Substitutions in a minibinder against ribosomal RNA large subunit methyltransferase G

The target is ribosomal RNA large subunit methyltransferase G from Shewanella baltica.

Target sequence: MTTQFSVAGVELELLRYPAQQESNLQAWDAADEHLLKSLIESEQAAVPTAIINDSFGALSCSVSKLNPSWPLCVETDARTSFLGTEQNHGRNQLPLDNLQWFTSRDTLPENLALVLMKLPKNLSYFAHQLTRLSQVLPAGTRILVAAKAKSINGALLDVFAKHLGPASASLAWKNTRVITCISDGKPRPLAKEVTWAVPEYQLEISNLSNVFAANKLDIGARIMLENLPKGDFKSIVDLGCGNGVLGLRTAQLFPEADIHFIDDSEMAVASAKANWARNQLPADKGHFYWDDCMTHLPEEVQPDLVLCNPPFHQGEAITDHIAWQMFLDARRRLKDGGILHIVGNRHLAYHVKLQRLFKNCTTVASNGKFVILQAQKK

Starting binder: MRRRSYRNFRRANNNPEFRERMRPIFRAMRAVFRAPDAGSEAARAERRRLWREQRRIYRMFFS

Here is the predicted structure of the unmutated complex.
């Protein structure tokens, strides 16, 4: 069943966040199963353990099921990962007293004896995570990283060696492997942020390692910048803000507006906030939210413009679900007469979603790949 | 992690007084992370403070 996790005697009900009654998407994968099997087969003792990139808590719930007093340091960059993990602990009647939560920018505790990780898609972010571990882990500490077998090659093993210590992969199981890395005890300095300019608008943009399009201006963002709406806007939301470039530009165009930056990624929100200050924008006009869509936007904030460059290049079903939720939240929170202004790949058919939600949709601009769409709350 | 730290953890984890002293620290850490402003510099500073308190408690039971 798509919610019933059953591995090596551990039985859990795990849902994704937000919970979807009719989704066929699991909250875990075979890499989680492989890592849990490895822990159980080795009879791993309940030592102070970091869990990193655990999505919706398959690893933290499993480890807590094995021993409710197992001390866990749980690191995440994603607000939805935190929310989903806590919901799955509650769903399985597991305590939360053994968990300590950290962002990917917090200093990690020095008493860690084991690290469990899922390999993320973003290798710059992975290198950042390994480097942070190198700053606190003594030599000989084991780090177990579960991954799809196709993701494991010599270049990946070199990333381990460069940033933390030597690594080797297990035999494959269900097209996954568990990589064992042994910390060499040599602390590495954190890499500098990636900084570039948008000279057309006199903006300087710095990016933390897990920010979308960290190395250069995203093509969708560029097209959005060229086609921002005209009008007199007083309250603007940059939904899924990334490094904040769209919201920053609207602050230049509408200097009296309040600009609200929202992203699921803590590193994105931190980057947007740093970029606000870097470009010398007024401190009282920028507002920053580490949030799942607009869930915790204060009720008194009623935007007249929402900008959205939805996430792209995750699994297609996940991409559609996230975009729908963002557009739905935008419709709910916009003032009457307010505008949702989005960019998307033409193949994603976002005009269908906007027509269903708003009963209107205007094509503002398009090219061979992308479209700028606008809908008005009437 | 140092071998002595693991031995000290085992000793402390078997002590009910240690567990009771750590419980409010873990609850406070979770409350800071659950708050809407969890990504703020103030929230990061508070998590750092709570971690320092945790280290102080570990040292009370370290032999």

Every structure and outcome here is a computed prediction, with nothing measured in the lab.

1. The first candidate combines F9->Y and F33->M. Binder F9, in helix 1, rests on the target's P48 and P71, while F33, in helix 2, nestles among target T76, F82, W101, F102, T103 and W290. Predicted binding is reduced, so the starting design remains the current lead. No reliable pose emerges to tell the two effects apart.

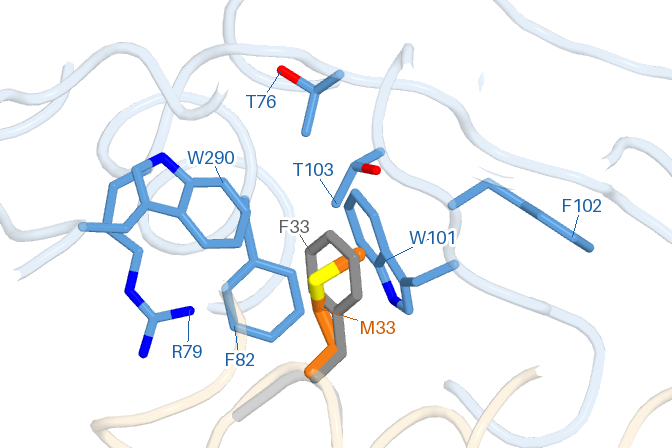
F33->M beside target F82, W101 and W290, with the old side chain gray, the new one orange and target residues blue. Each close-up shows one of several predicted models, with close polar atoms joined by dashes; some don't hold up in repeat predictions, and the text doesn't count them.

2. Here F33->M accompanies Q54->N, in helix 3, where the glutamine hydrogen-bonds to target Q100. The modelled interaction gets weaker. M33 loses target T76 and F102, and the shorter N54 only grazes Q100. A flexible methionine probably fills this aromatic pocket less well than a ring, though either substitution could contribute.

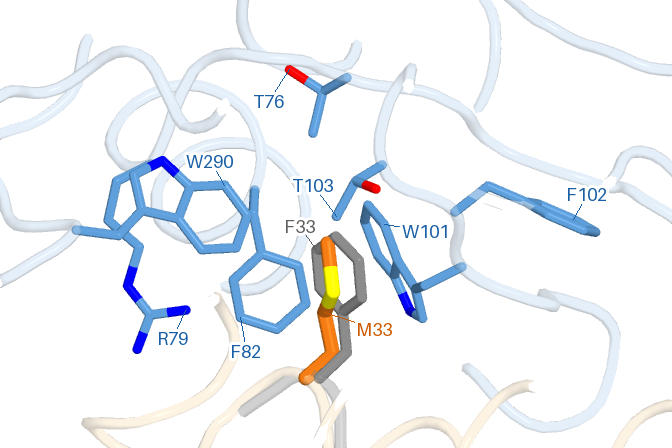
F33->M among target T76, F82, W101, F102 and W290.

3. R27->H alters a helix 2 residue that brushes target D97, and E41->W replaces a helix 3 salt bridge partner of target R105. The pair is predicted to destabilize the complex greatly. The binder cannot be placed with confidence, but losing that charge pair is a plausible cost.

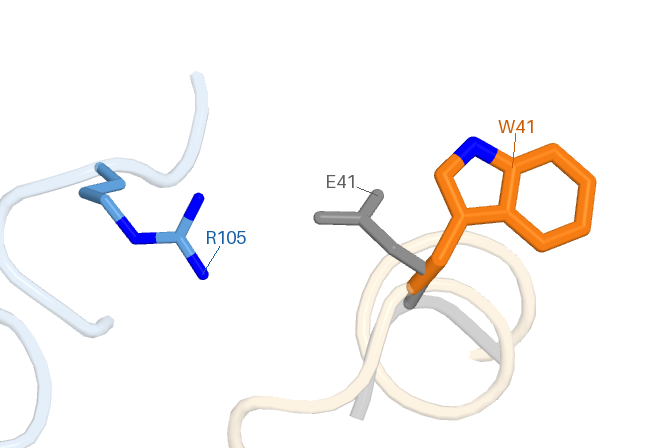
E41->W next to target R105.

4. F26->N, F33->M and P36->E come together. Helix 2's F26 lies against target Q100, F33 occupies its pocket, and loop residue P36 touches target H296. Predicted binding is sharply reduced, with no dependable pose. Removing two rings and a loop-stiffening proline could harm both packing and shape.

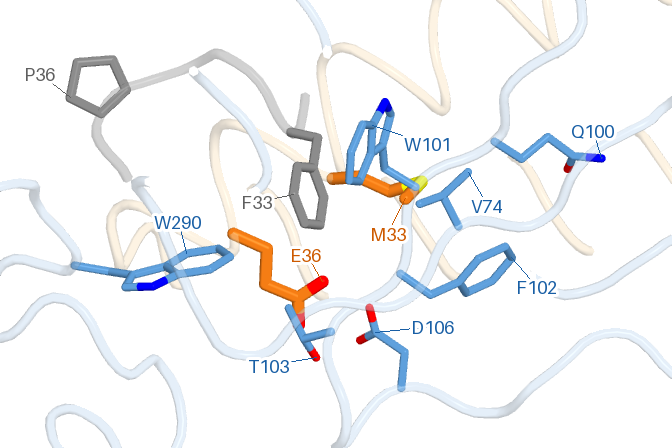
F33->M and P36->E, laid onto the earlier pose, near target W101, F102, T103 and W290.

5. Next are N14->E, at a helix 1 position without steady target contact, and W51->E, where the helix 3 tryptophan leans on target P109. The modelled interaction gets much stronger, and this candidate becomes the current lead. E51 still touches P109. Binder Y6 gains target Q44 and A113, while binder F9 exchanges target P71 for N111. Glutamate may suit this fairly polar loop better than a bulky indole, but neither substitution is isolated.

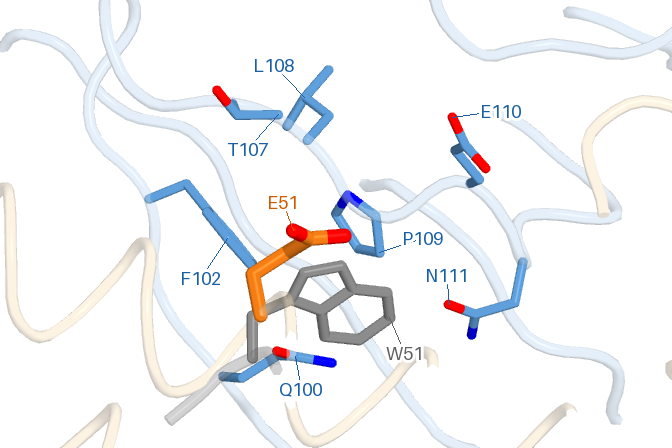
W51->E beside target P109, E110 and N111.

6. E20->R reverses a helix 2 charge that has no steady target partner, and E51->W restores the tryptophan against target P109. Predicted binding falls steeply. W51 keeps that contact and R20 finds none, but binder F26 loses target P71 and L99, and binder R47 loses target D106. This fits a preference for glutamate at 51, although R20 may share the blame.

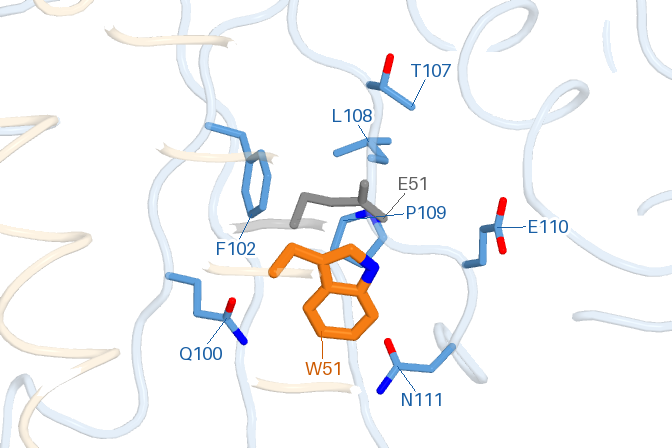
E51->W beside target P109, E110 and N111.

7. This candidate carries F26->N, M29->Q and F33->M, all in helix 2. F26 now covers target P71 and D97 through Q100, M29 touches target Q100 and F102, and F33 sits in its pocket. The set is predicted to destabilize the complex. N26 retains only target D97, hydrogen-bonding to its backbone, Q29 bonds to the backbone of target W101, and M33 has a narrower footprint. The new bonds apparently cannot repay the lost aromatic packing.

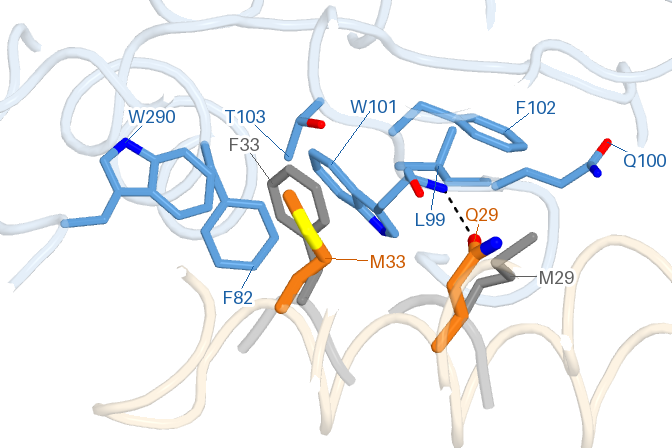
F33->M and M29->Q near target F82, Q100, W101 and W290.

8. N13->S shortens a helix 1 side chain lying on target P48 and P71, while F33->M again replaces the pocket ring. The modelled interaction weakens. S13 merely skims the target, and M33 misses target T76 and T103, so looser packing at both sites is a likely explanation.

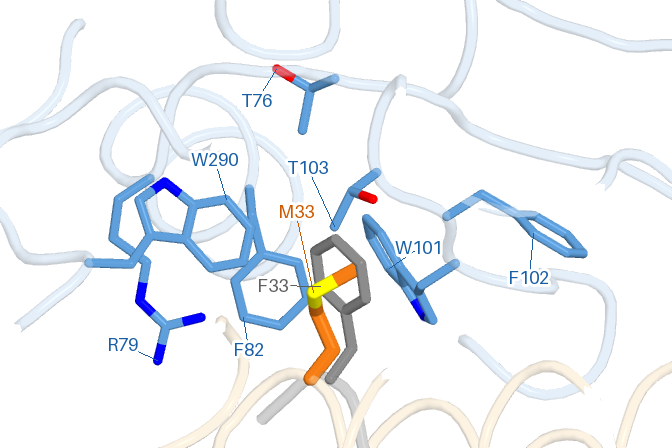
F33->M among target T76, F82, W101, T103 and W290.

9. R10->M and R44->Y replace two arginines. R10, in helix 1, touches target A45 and V47. R44, in helix 3, hydrogen-bonds to the backbone of target R105 and forms a salt bridge with target D106. Predicted binding is reduced. M10 makes only glancing contact, and Y44 simply rests on R105. Arginine's polar bonds may be worth more than the relief of separating two positive charges.

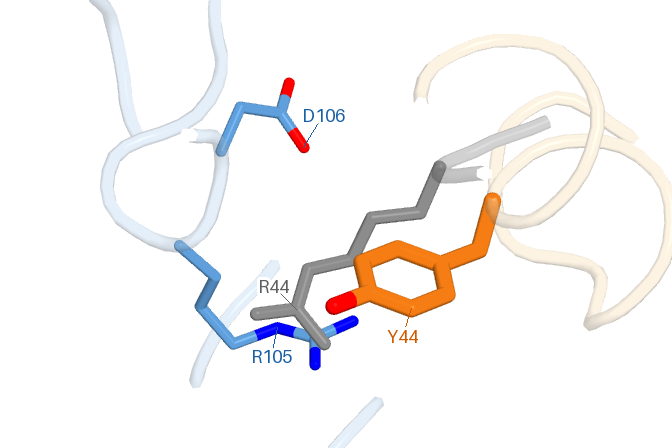
R44->Y beside target R105 and D106.

10. F9->Y, M29->Q and Q54->N are combined. F9 contacts target P48 and N111 through A113, M29 lies on target Q100 and F102, and Q54 hydrogen-bonds to Q100. Predicted binding is improved, and all three pass into the current lead. Y9 keeps P48 and N111, N54 preserves the Q100 bond, and Q29 adds one to the backbone of target W101. Binder M1 also gains a backbone bond with target A139. The amide at 29 may help by satisfying an exposed strand edge, though credit cannot be divided. Each substitution previously lost alongside F33->M, which casts suspicion on that methionine.

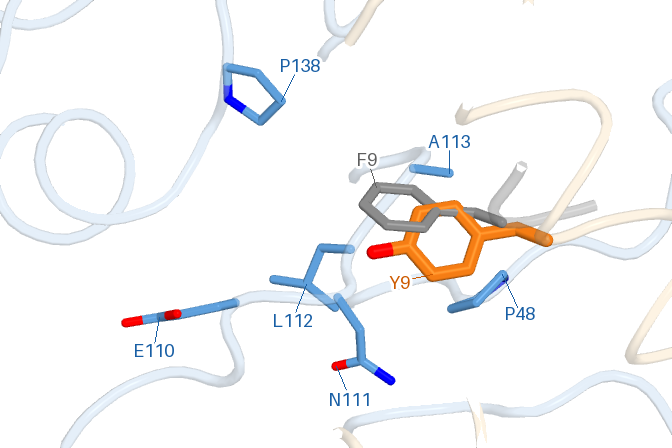
F9->Y near target P48, N111, L112 and A113.

11. N13->S, E20->A and F33->M follow. N13 now hydrogen-bonds to the backbone of target A46 and touches target P71, E20 has no steady partner, and F33 fills the pocket. The modelled interaction gets far weaker. S13 keeps its contacts and A20 makes none, but M33 loses target T76, F102 and T103, and binder M1 releases target P138 and A139. Poorer pocket filling may loosen the wider interface.

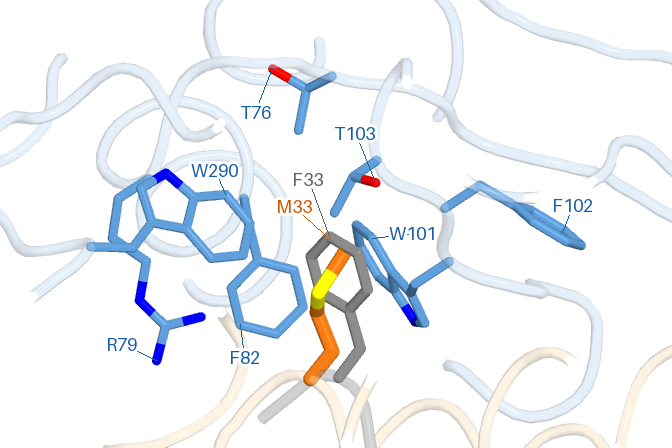
F33->M among target T76, F82, F102, T103 and W290.

12. Y6->P joins N13->S and F33->M, with the latter two starting from the same contacts. Y6, in helix 1, hydrogen-bonds to target Q44 and lies against target V47 and A113. The trio is predicted to destabilize the complex severely. P6 holds no steady contact, S13 loses the bond to target A46, and M33 again underfills the pocket. Proline, lacking a backbone NH, may also disturb the helix.

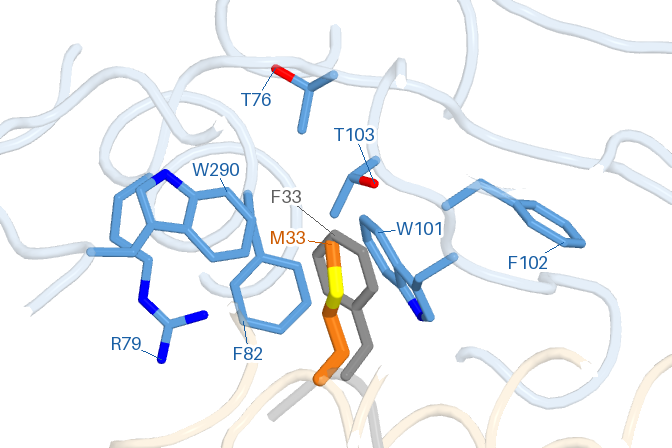
F33->M within reach of target F82, W101 and W290.

13. N13->S is paired with P36->E. N13 engages target A46 and P71, whereas P36 now only brushes target R79. Predicted binding is greatly reduced, and no trustworthy pose remains. Both candidates containing E36 end this way, hinting that proline shapes the loop after helix 2, but contacts cannot confirm it.

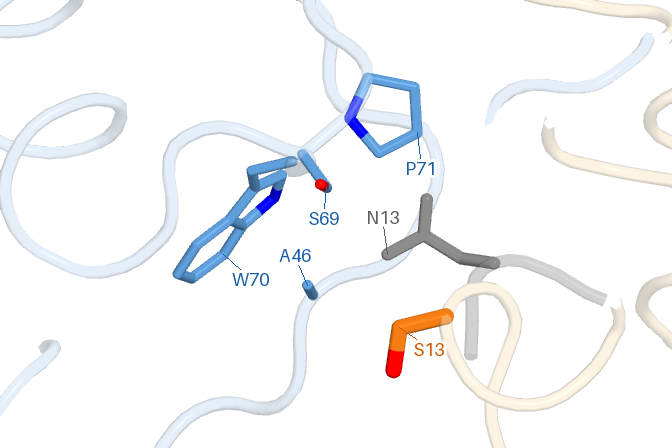
N13->S, laid onto the earlier pose, near target A46, S69, W70 and P71.

14. R23->M changes a helix 2 residue resting on target D97, and R44->F replaces the arginine bonded to target R105 and D106. The modelled interaction becomes much weaker. M23 still touches D97, but F44 only leans on R105, and the binder shifts, giving up several N-terminal contacts. As with tyrosine, the ring seems unable to replace arginine's polar anchoring.

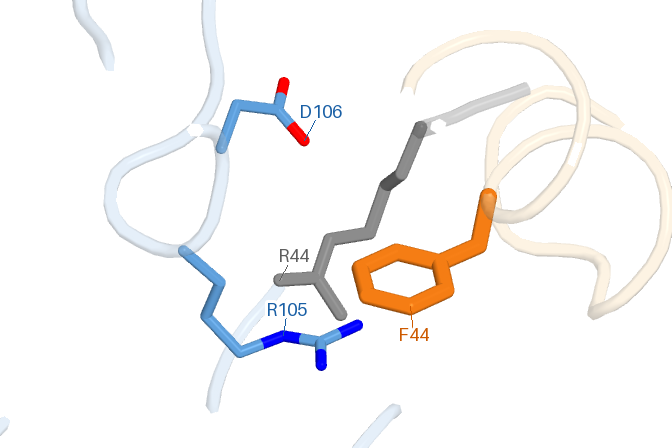
R44->F beside target R105 and D106.

15. Q29->F and R30->L alter neighbors in helix 2. Q29 bonds to the backbone of target W101, while R30 bonds to that of target L96 and pairs with target D97. Predicted binding declines. The binder adopts a different pose, with F29 on target P48 and P71 and L30 lacking a steady partner. The lost polar bonds probably helped fix the helix's position.

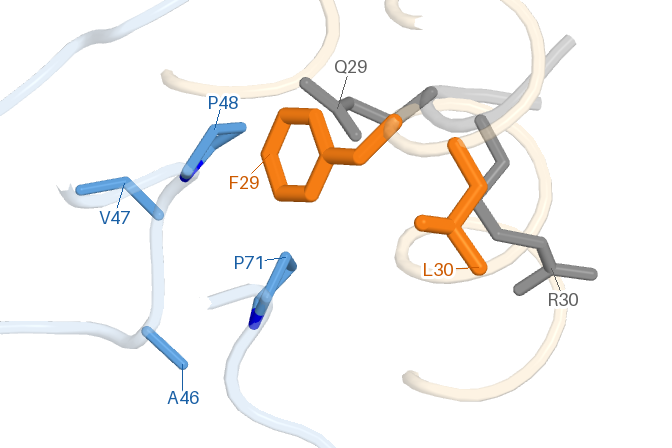
Q29->F and R30->L near target A46, V47, P48 and P71, with the old binder laid onto the new pose.

16. F33->H, R44->N and E51->Q touch three sites: the aromatic pocket, target R105 and D106, and target P109 and E110, whose backbone E51 hydrogen-bonds to. Together they are predicted to destabilize the complex strongly. No convincing pose is found, so a more polar pocket ring and the lost charges all remain suspects.

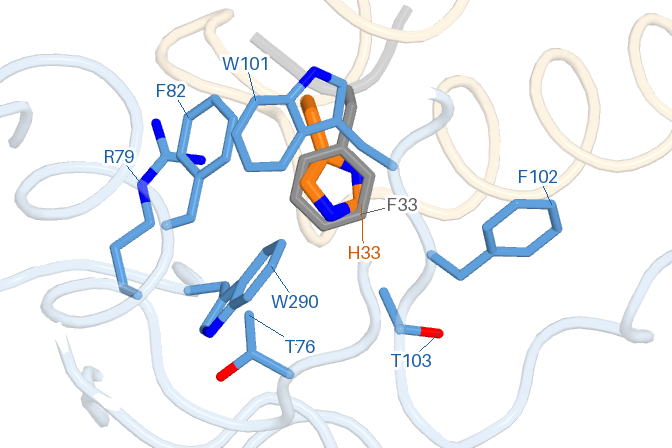
F33->H among target T76, F82, W101, F102 and W290.

The best design is candidate 10, carrying F9->Y, N14->E, M29->Q, W51->E and Q54->N. Its interface is modelled confidently, and its predicted binding is much improved over the start.

Final binder: MRRRSYRNYRRANENPEFRERMRPIFRAQRAVFRAPDAGSEAARAERRRLERENRRIYRMFFS

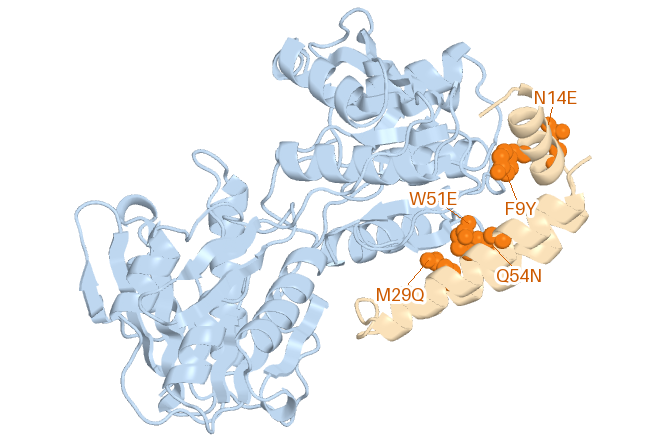
The final complex, with the target pale blue, the binder pale orange and substituted side chains as orange spheres.

Because substitutions always came in groups, the preferences at individual positions are inferences. On helix 2, the predictions favor phenylalanine at binder 33, in the pocket formed by target F82, W101 and W290, and at 26, across target D97 through Q100. Beside them, Q29 and R30 supply backbone hydrogen bonds and a salt bridge to target D97. On helix 3, they favor E41 and R44 opposite target R105 and D106, glutamate at 51 by target P109, and an amide at 54 for target Q100. Helix 1 contributes aromatic residues at 6 and 9, near target V47 and P48, and asparagine at 13. The predictions argue against methionine or histidine at 33, uncharged replacements for R44, hydrophobic residues at both 29 and 30, serine at 13, proline at 6 and glutamate in place of P36.